# Mutations in a minibinder against a Zhonglingvirus DUF7768 protein

Target sequence: MKKNILIYIAGPYRSISHPSLGFFSVSDNIKRAEQTAINAVNALSKYGVYPLTPHLNTAHFERYTQVPEDMYWLDGTMAMMEQCDAVLLADHPALDMSQGTADEVKRAQELGMPVCRTVAELEECIASKVSQDGAFEYFIPRVHY

Starting binder sequence: SEEEAYELLENIEGYLAALREYVEKQASPGSRETLISMIDSTLAEAKSLSISESIERQEAILAAAESAGETDIAKIASDFLAFLREAEAQ

Modelled complex:
């Protein structure tokens, strides 16, 4: 029996200047991603859900490292996302302004990965898959229907 | 602290990149080049500017946006300036 369902938390990291909602700092973005992950654990650990939260993994590494290009970090976090079973979007009011998040969503959709906007959506996705076939299967790329 | 300074720099760099993109796409031709020049100059020096020098640069960008009638750009600059002023006060 599959014991763990790995959930990638996708949300803004770099600060956002929203025209109507204002400024969201790096610290705000990290806190919102962390809270989203905590909420997922509280609601869904009973299903074996375990979050991978890049905001808590490689945050601030760019301060202390030398990398060949700016895309290094996005490429790396996207490679981690591709190993997860589903994507949960951070609960963030300016989510739609994050290009990094938009790129991750697009890639997840291309791979046929479930992308959920809320913990409730994620729970429904998990419950539906378990009911259908007795196992939760995330990594099979899907052709458009 | 050193940790706080690095985080502030990350916020400044992220803001300047976002503002630059907004100006490229939304500013009138008459103001675009001037605003981009100010943003690029500030970004190039971001690591060496004190917080008070960063505030002075943002006040200049805000003033230029206001003078050009760029209301949305001025709002974005004003919101970030408020963030900087709060950070300086701490």
């Amino acid at each position: 029996m599959k014991k763990n369902i790995l959930i990638y938390i996708a949300g803004p990291y770099r600060s956002i200047s929203h025209p109507s909602l204002g400024f969201f700092s790096v610290s705000d973005n990290i806190k919102r991603a962390e809270q989203t992950a905590i909420n997922a654990v509280n609601a869904l650990s009973k299903y074996g859900v375990y979050p991978l939260t890049p905001h808590l993994n490689t945050a601030h590494f760019e301060r202390y490292t030398q990398v060949p290009e700016d895309m290094y970090w996005l490429d790396g976090t996207m490679a981690m996302m591709e190993q997860c079973d589903a994507v949960l979007l951070a609960d963030h009011p300016a989510l739609d302004m994050s290009q990094g998040t938009a790129d991750e969503v697009k890639r997840a959709q291309e791979l046929g990965m479930p992308v959920c906007r809320t913990v409730a959506e994620l729970e429904e996705c998990i419950a539906s898959k378990v009911s259908q076939d007795g196992a939760f299967e995330y990594f099979i790329p899907r052709v458009h229907y | 602290s050193e940790e706080e300074a690095y985080e502030l720099l990350e916020n400044i760099e992220g803001y300047l990149a976002a503002l630059r993109e907004y100006v490229e796409k939304q500013a009138s031709p008459g103001s675009r080049e001037t605003l981009i020049s100010m943003i690029d100059s500030t970004l190039a020096e971001a690591k060496s500017l004190s917080i008070s020098e960063s505030i002075e640069r943002q006040e200049a960008i805000l003033a230029a946006a206001e003078s050009a009638g760029e209301t949305d750009i001025a709002k974005i600059a004003s919101d970030f300036l408020a963030f900087l002023r709060e950070a300086e006060a701490q």

The target is a DUF7768 domain-containing protein from Zhonglingvirus, and the binder is a 90-residue helical miniprotein. Every structure and outcome here comes from computation, not from an assay.

The site combines a target loop around S15, G22, F23 and S25 with the nearby V26, S27, H60, R63 and Y64. From binder helix 1, N11 and Y15 hydrogen bond to target S15, while Y6 and E10 meet target R63. From binder helix 4, D79 rests on target G22, and F80 and F83 on target F23. Each mutant is built from and compared with the template, the best design up to that point.

## A to P at position 17

This mutation is flagged as a large predicted affinity gain. Binder A17, in helix 1, only grazes target R14, and proline makes no lasting contact. Binder E10 also stops packing against target R63. The contacts do not explain the gain, though proline may alter the shape of the helix. The mutant becomes the template.

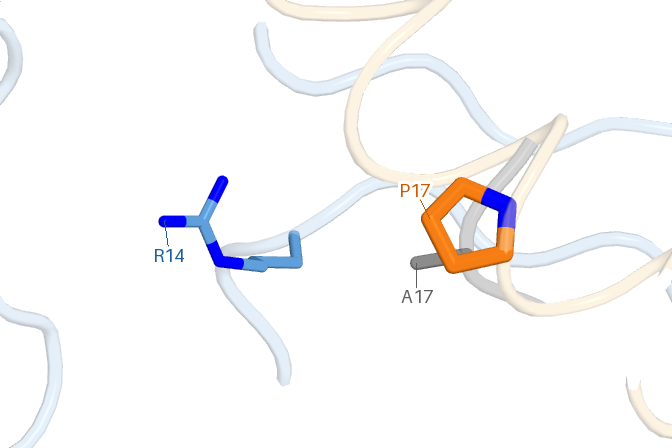
A to P at position 17 beside target R14, with the old side chain in gray, the new one in orange and target residues in blue. Throughout, dashed lines are the polar contacts of just the one model drawn; a bond that most other predictions lack is treated as absent in the text.

## D to E at position 79

The predicted effect of this mutation is strongly unfavorable for binding. Binder D79, in helix 4, packs against target G22, whereas glutamate only brushes target G22 and F23. The charge is unchanged, so the extra methylene probably fits poorly against the loop. The template keeps D79.

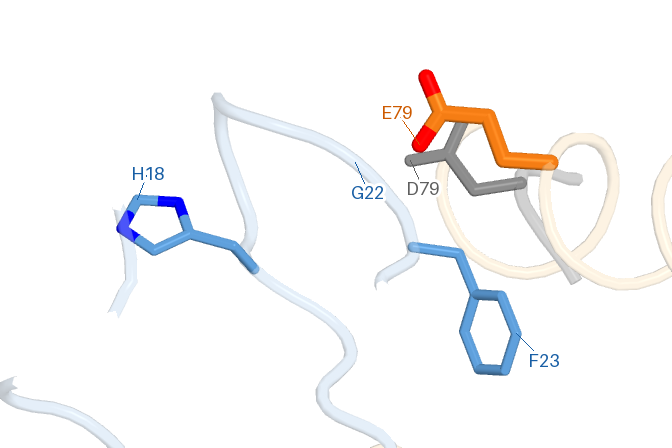
D to E at position 79, with target H18, G22 and F23.

## D to T at position 79

With threonine here, modelled binding is essentially unaffected. T79 keeps the contact with target G22 and adds target F23. Binder Y15 and K75 pick up target S17 and P19, and the salt bridge to target R63 passes from binder E10 to E2. Removing the charge and adding some packing appear insufficient, and the template stays.

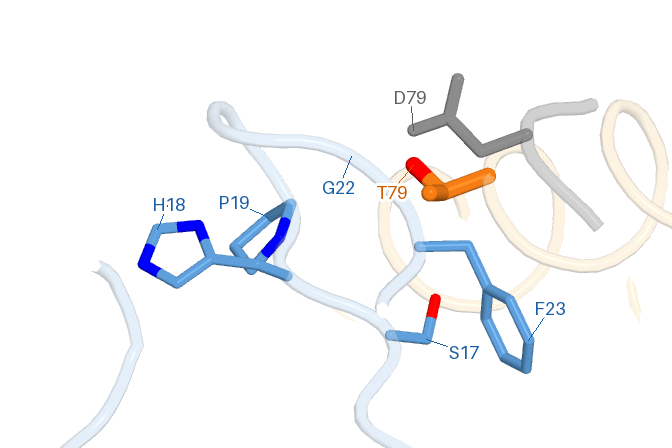
D to T at position 79, with target S17, H18, P19, G22 and F23.

## D to N at position 79

The asparagine mutant is predicted to be a stronger binder than the template. N79 still sits against target G22 and now hydrogen bonds to the backbone of target H18 and P19. Elsewhere, binder E3 forms a salt bridge with target R63, and binder Y15 packs against target S17 and F23.

Asparagine is about the size of aspartate, but its amide can donate hydrogen bonds to backbone carbonyls. A donor with this reach is probably what the loop favors, since glutamate cannot donate and threonine is shorter. N79 is carried forward.

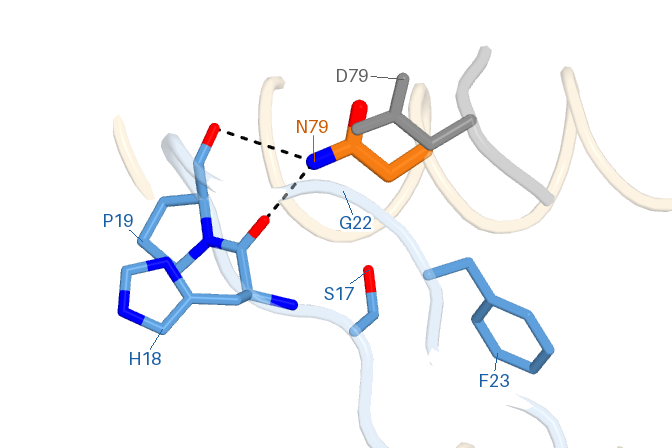
D to N at position 79, with target S17, H18, P19, G22 and F23.

## E to M at position 3, E to F at 10, F to L at 80 and F to L at 83

These mutations are flagged as a large predicted affinity loss. The mutant cannot be placed reliably on the target, so only the old contacts are known. In helix 1, binder E3 pairs with target R63, and binder E10 hydrogen bonds to target H60 and touches V26. In helix 4, both phenylalanines lie against target F23. Polar and aromatic partners go at once, so no one mutation can be blamed. The template is unchanged.

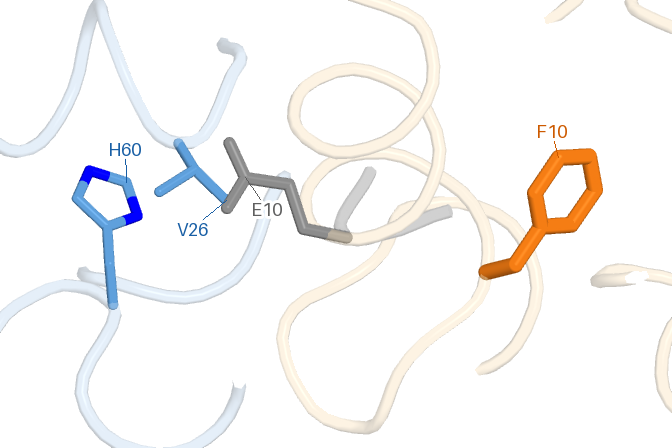
E to F at position 10, with the mutant laid onto the template's pose beside target V26 and H60.

## Y to L at position 6, N to D at 11, L to Q at 19 and E to N at 21

Together, these helix 1 mutations are predicted to be unfavorable for binding. Binder L6 still packs against target R63 but lacks tyrosine's hydrogen bond to target E62. Binder D11 retains asparagine's contacts with target S15, F23, S25 and V26. Binder position 19 stays clear of the target, and N21 only skims target Q99. The missing hydrogen bond or the new charge at 11 could be costly, but neither is tested alone. None of the four is kept.

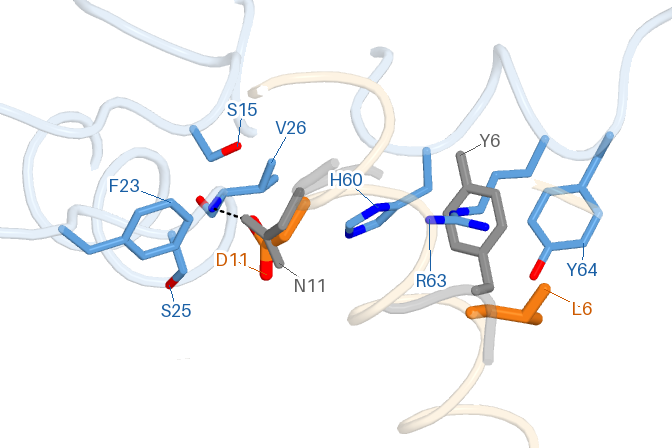
N to D at position 11 and Y to L at position 6, with target S15, F23, S25, V26, H60, R63 and Y64.

## A to N at position 18

This mutation diminishes modelled binding. Binder A18, in helix 1, has no lasting contact, while asparagine hydrogen bonds to the backbone of target S15. Binder I76 gains target S17, but binder Y15 loses target F23 and binder F83 loses target S25. The new bond seems to come at the expense of packing along the loop. The template keeps A18.

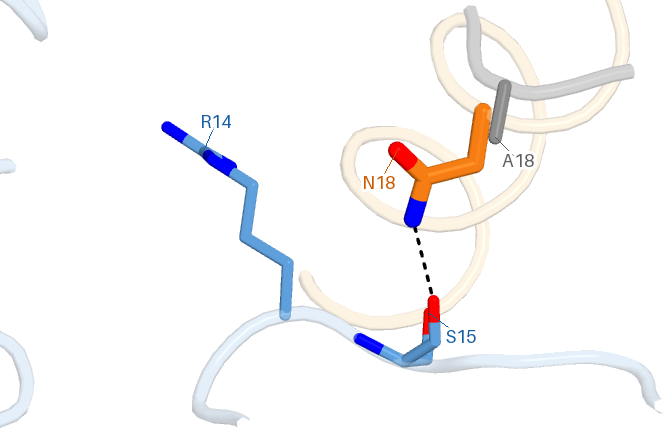
A to N at position 18, with target R14 and S15.

## F to L at position 83

This mutant is predicted to be a much weaker binder, and it has no dependable placement on the target. Binder F83, in helix 4, lies against target F23 and S25. Leucine is also hydrophobic, so the size and flat face of the ring probably matter. This mutation could by itself account for the earlier loss in the group that included it. F83 stays.

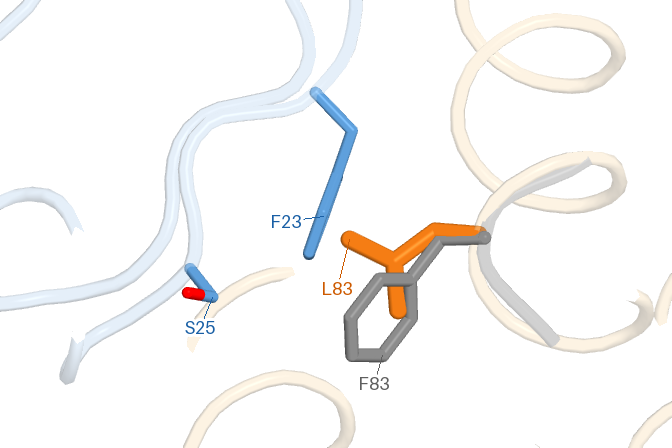
F to L at position 83, with the mutant laid onto the template's pose beside target F23 and S25.

## Y to L at position 6, Y to A at 15, A to N at 18 and Q to V at 58

This set is flagged as a predicted affinity gain. Binder L6 trades target E62 and R63 for packing against target Y64. Binder A15 keeps the backbone hydrogen bond to target S15 and the contact with target F23, but lets go of target S17. Binder N18 packs against target I16 and hydrogen bonds to the backbone of target M97. Position 58, in binder helix 3, stays off the interface.

Further along helix 1, binder E21 forms a salt bridge with target R14, Y22 packs against target M97, and K25 hydrogen bonds to target Q99. Binder F83 loses target S25.

N18 alone is unfavorable, so its context appears to matter. Removing the bulky tyrosine one turn away may let the helix settle toward target M97, although no mutant isolates that effect. All four mutations enter the template.

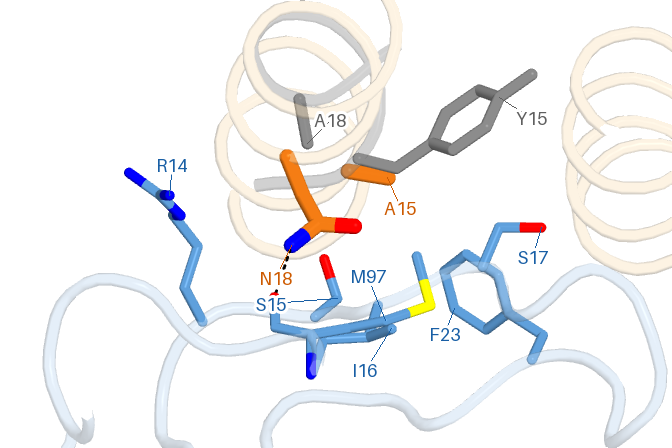
Y to A at position 15 and A to N at position 18, with target R14, S15, I16, S17, F23 and M97.

## E to D at position 21, K to R at 75, N to H at 79 and F to S at 83

The predicted effect of this set is strongly unfavorable. The shorter binder D21 loses the salt bridge to target R14. In helix 4, R75 keeps lysine's contact with target P19, and H79 bonds to the backbone of target P19 but not H18. Binder S83 still touches target F23, without a ring to offer it. Binder A15 and Y22 also lose target F23 and M97. Several weakened contacts may share the blame, and the template stays.

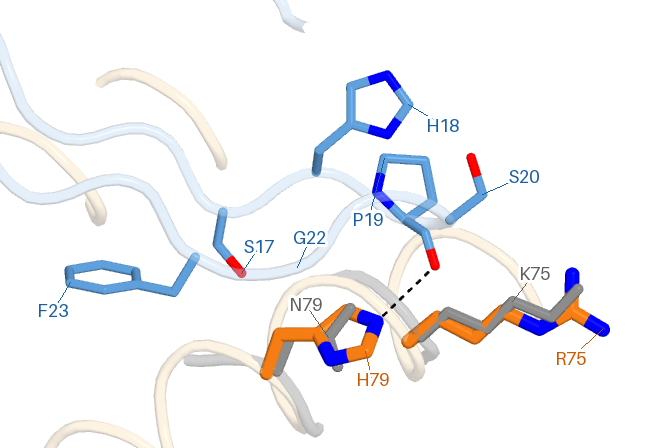
N to H at position 79 and K to R at position 75, with target S17, H18, P19, S20, G22 and F23.

## I to Y at position 76

Modelled binding is greatly diminished by this mutation. Binder I76, in helix 4, packs against target S17 and P19, with a backbone hydrogen bond to S17. Tyrosine keeps the S17 contacts but loses P19, and binder N18 switches its hydrogen bond from target M97 to target S15. The ring is probably too bulky here and disturbs the seating of helix 1. I76 is retained.

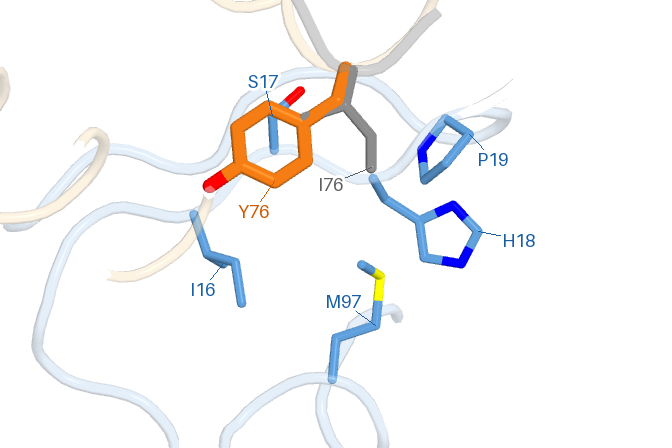
I to Y at position 76, with target I16, S17, H18, P19 and M97.

## N to E at position 11, E to L at 13, P to E at 17 and I to Y at 76

This mutant is predicted to be a weaker binder, and it sits differently on the target. Binder E11 gives up target S15 and F23, keeps S25 and V26, and bonds to the backbone of target S27. Binder L13 and E17, previously almost uninvolved, meet target R63 through packing and a salt bridge, while binder E10 loses its own bridge to it. Binder Y76 again misses target P19. The new contacts apparently do not make up for the looser hold on the loop, and the template stays.

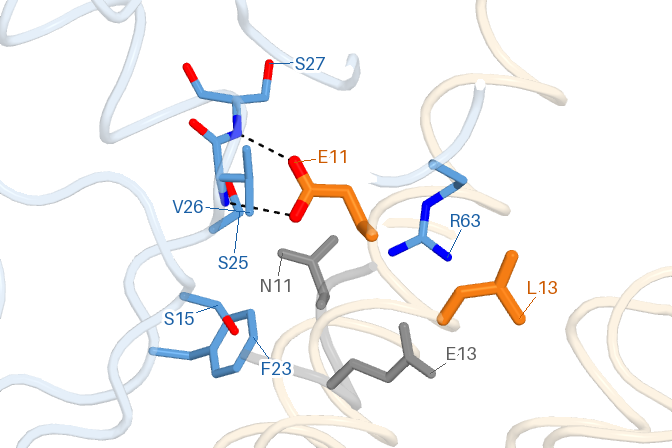
N to E at position 11 and E to L at position 13, with target S15, F23, S25, V26, S27 and R63.

## A to N at position 15, N to H at 18, E to D at 21 and F to Y at 80

These mutations are flagged as a large predicted affinity loss, and the mutant's position on the target is uncertain. In the template, binder A15 and F80 both touch target F23, N18 bonds to target M97, and E21 pairs with target R14. Three side chains grow and the acid shortens, so crowding and lost reach are both plausible causes. None is kept.

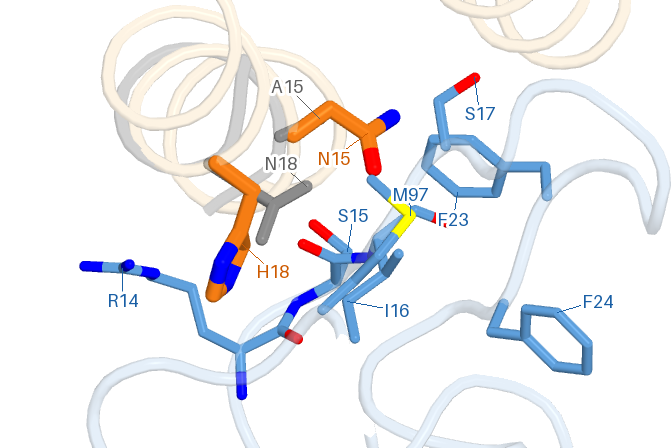
A to N at position 15 and N to H at position 18, with the mutant laid onto the template's pose beside target R14, S15, I16, S17, F23 and M97.

## D to E at position 72

The predicted effect of this mutation is neutral for binding. At this spot on binder helix 4, either acid only grazes target P19, and binder E21 gains a contact with target Q99. The position seems peripheral enough to accept the extra length. The template keeps D72.

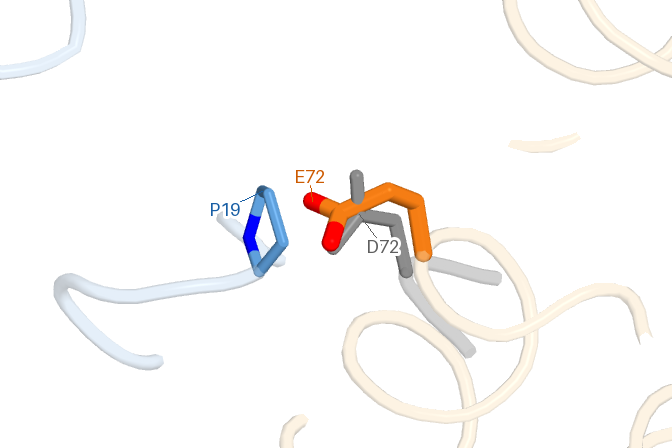
D to E at position 72, with target P19.

## A to M at position 15

Methionine here diminishes modelled binding. It keeps alanine's contacts and adds packing against target S15, I16 and S17. However, binder N11 loses target F23, and binder N18 leaves target I16 and M97 to bond with target S15. The larger side chain appears to displace its neighbors, consistent with N18 also bonding to target S15 when position 15 is tyrosine. A15 stays.

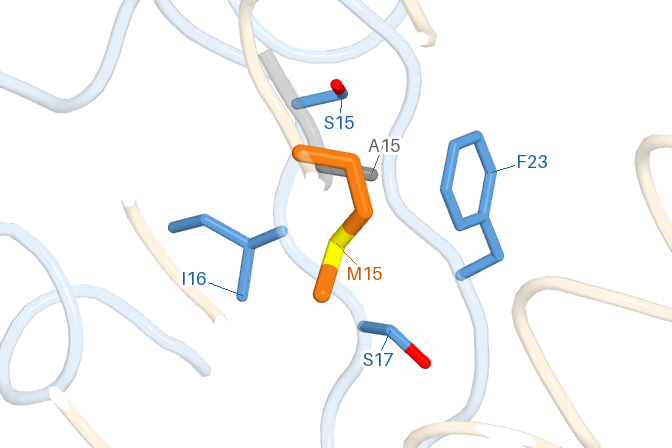
A to M at position 15, with target S15, I16, S17 and F23.

## N to I at position 11

This mutant is predicted to be a much weaker binder, with no trustworthy placement on the target. Binder N11, in helix 1, fits among target S15, F23 and S25 and hydrogen bonds to the backbone of target V26. Isoleucine's branched, nonpolar side chain cannot make that bond and may fit poorly. N11 is retained.

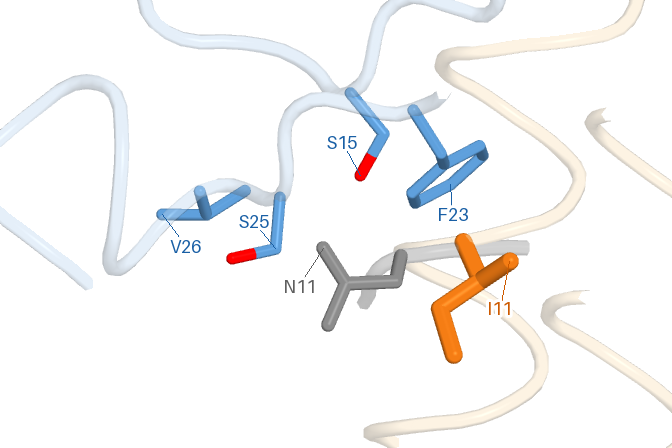
N to I at position 11, with target S15, F23, S25 and V26.

## The resulting design

The best design has the sequence: SEEEALELLENIEGALPNLREYVEKQASPGSRETLISMIDSTLAEAKSLSISESIERVEAILAAAESAGETDIAKIASNFLAFLREAEAQ

It carries Y to L at position 6, Y to A at 15, A to P at 17, A to N at 18, Q to V at 58 and D to N at 79. Its interface is modelled with confidence, and its predicted binding is far better than that of the starting design.

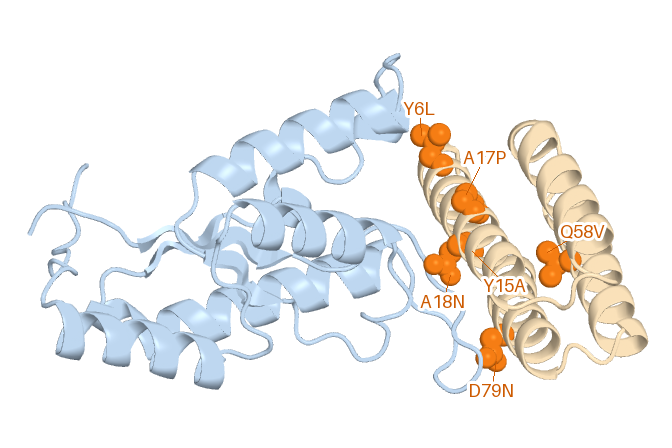
The whole complex, with the target in pale blue, the binder in pale orange and side chains that differ from the start as orange spheres.

## What this target wants

The predictions favor a binder that holds the target loop from R14 to S25 between helices 1 and 4. They favor asparagine at binder positions 11 and 79 for bonding to the target backbone, phenylalanine at 83 against target F23, and a compact isoleucine at 76 against target S17 and P19. Binder F80 also meets target F23, and E10 engages target H60 and R63, though neither is tested alone.

Along helix 1, they favor proline at 17, for reasons the contacts leave open, and a small residue at 15. Asparagine at 18 appears useful only when it can reach target M97, in an arrangement that also brings binder E21, Y22 and K25 to target R14, M97 and Q99.

They disfavor isoleucine at binder position 11, methionine at 15, tyrosine at 76, glutamate at 79 and leucine at 83. An added contact is predicted to be a poor trade when it pulls neighboring residues off the loop.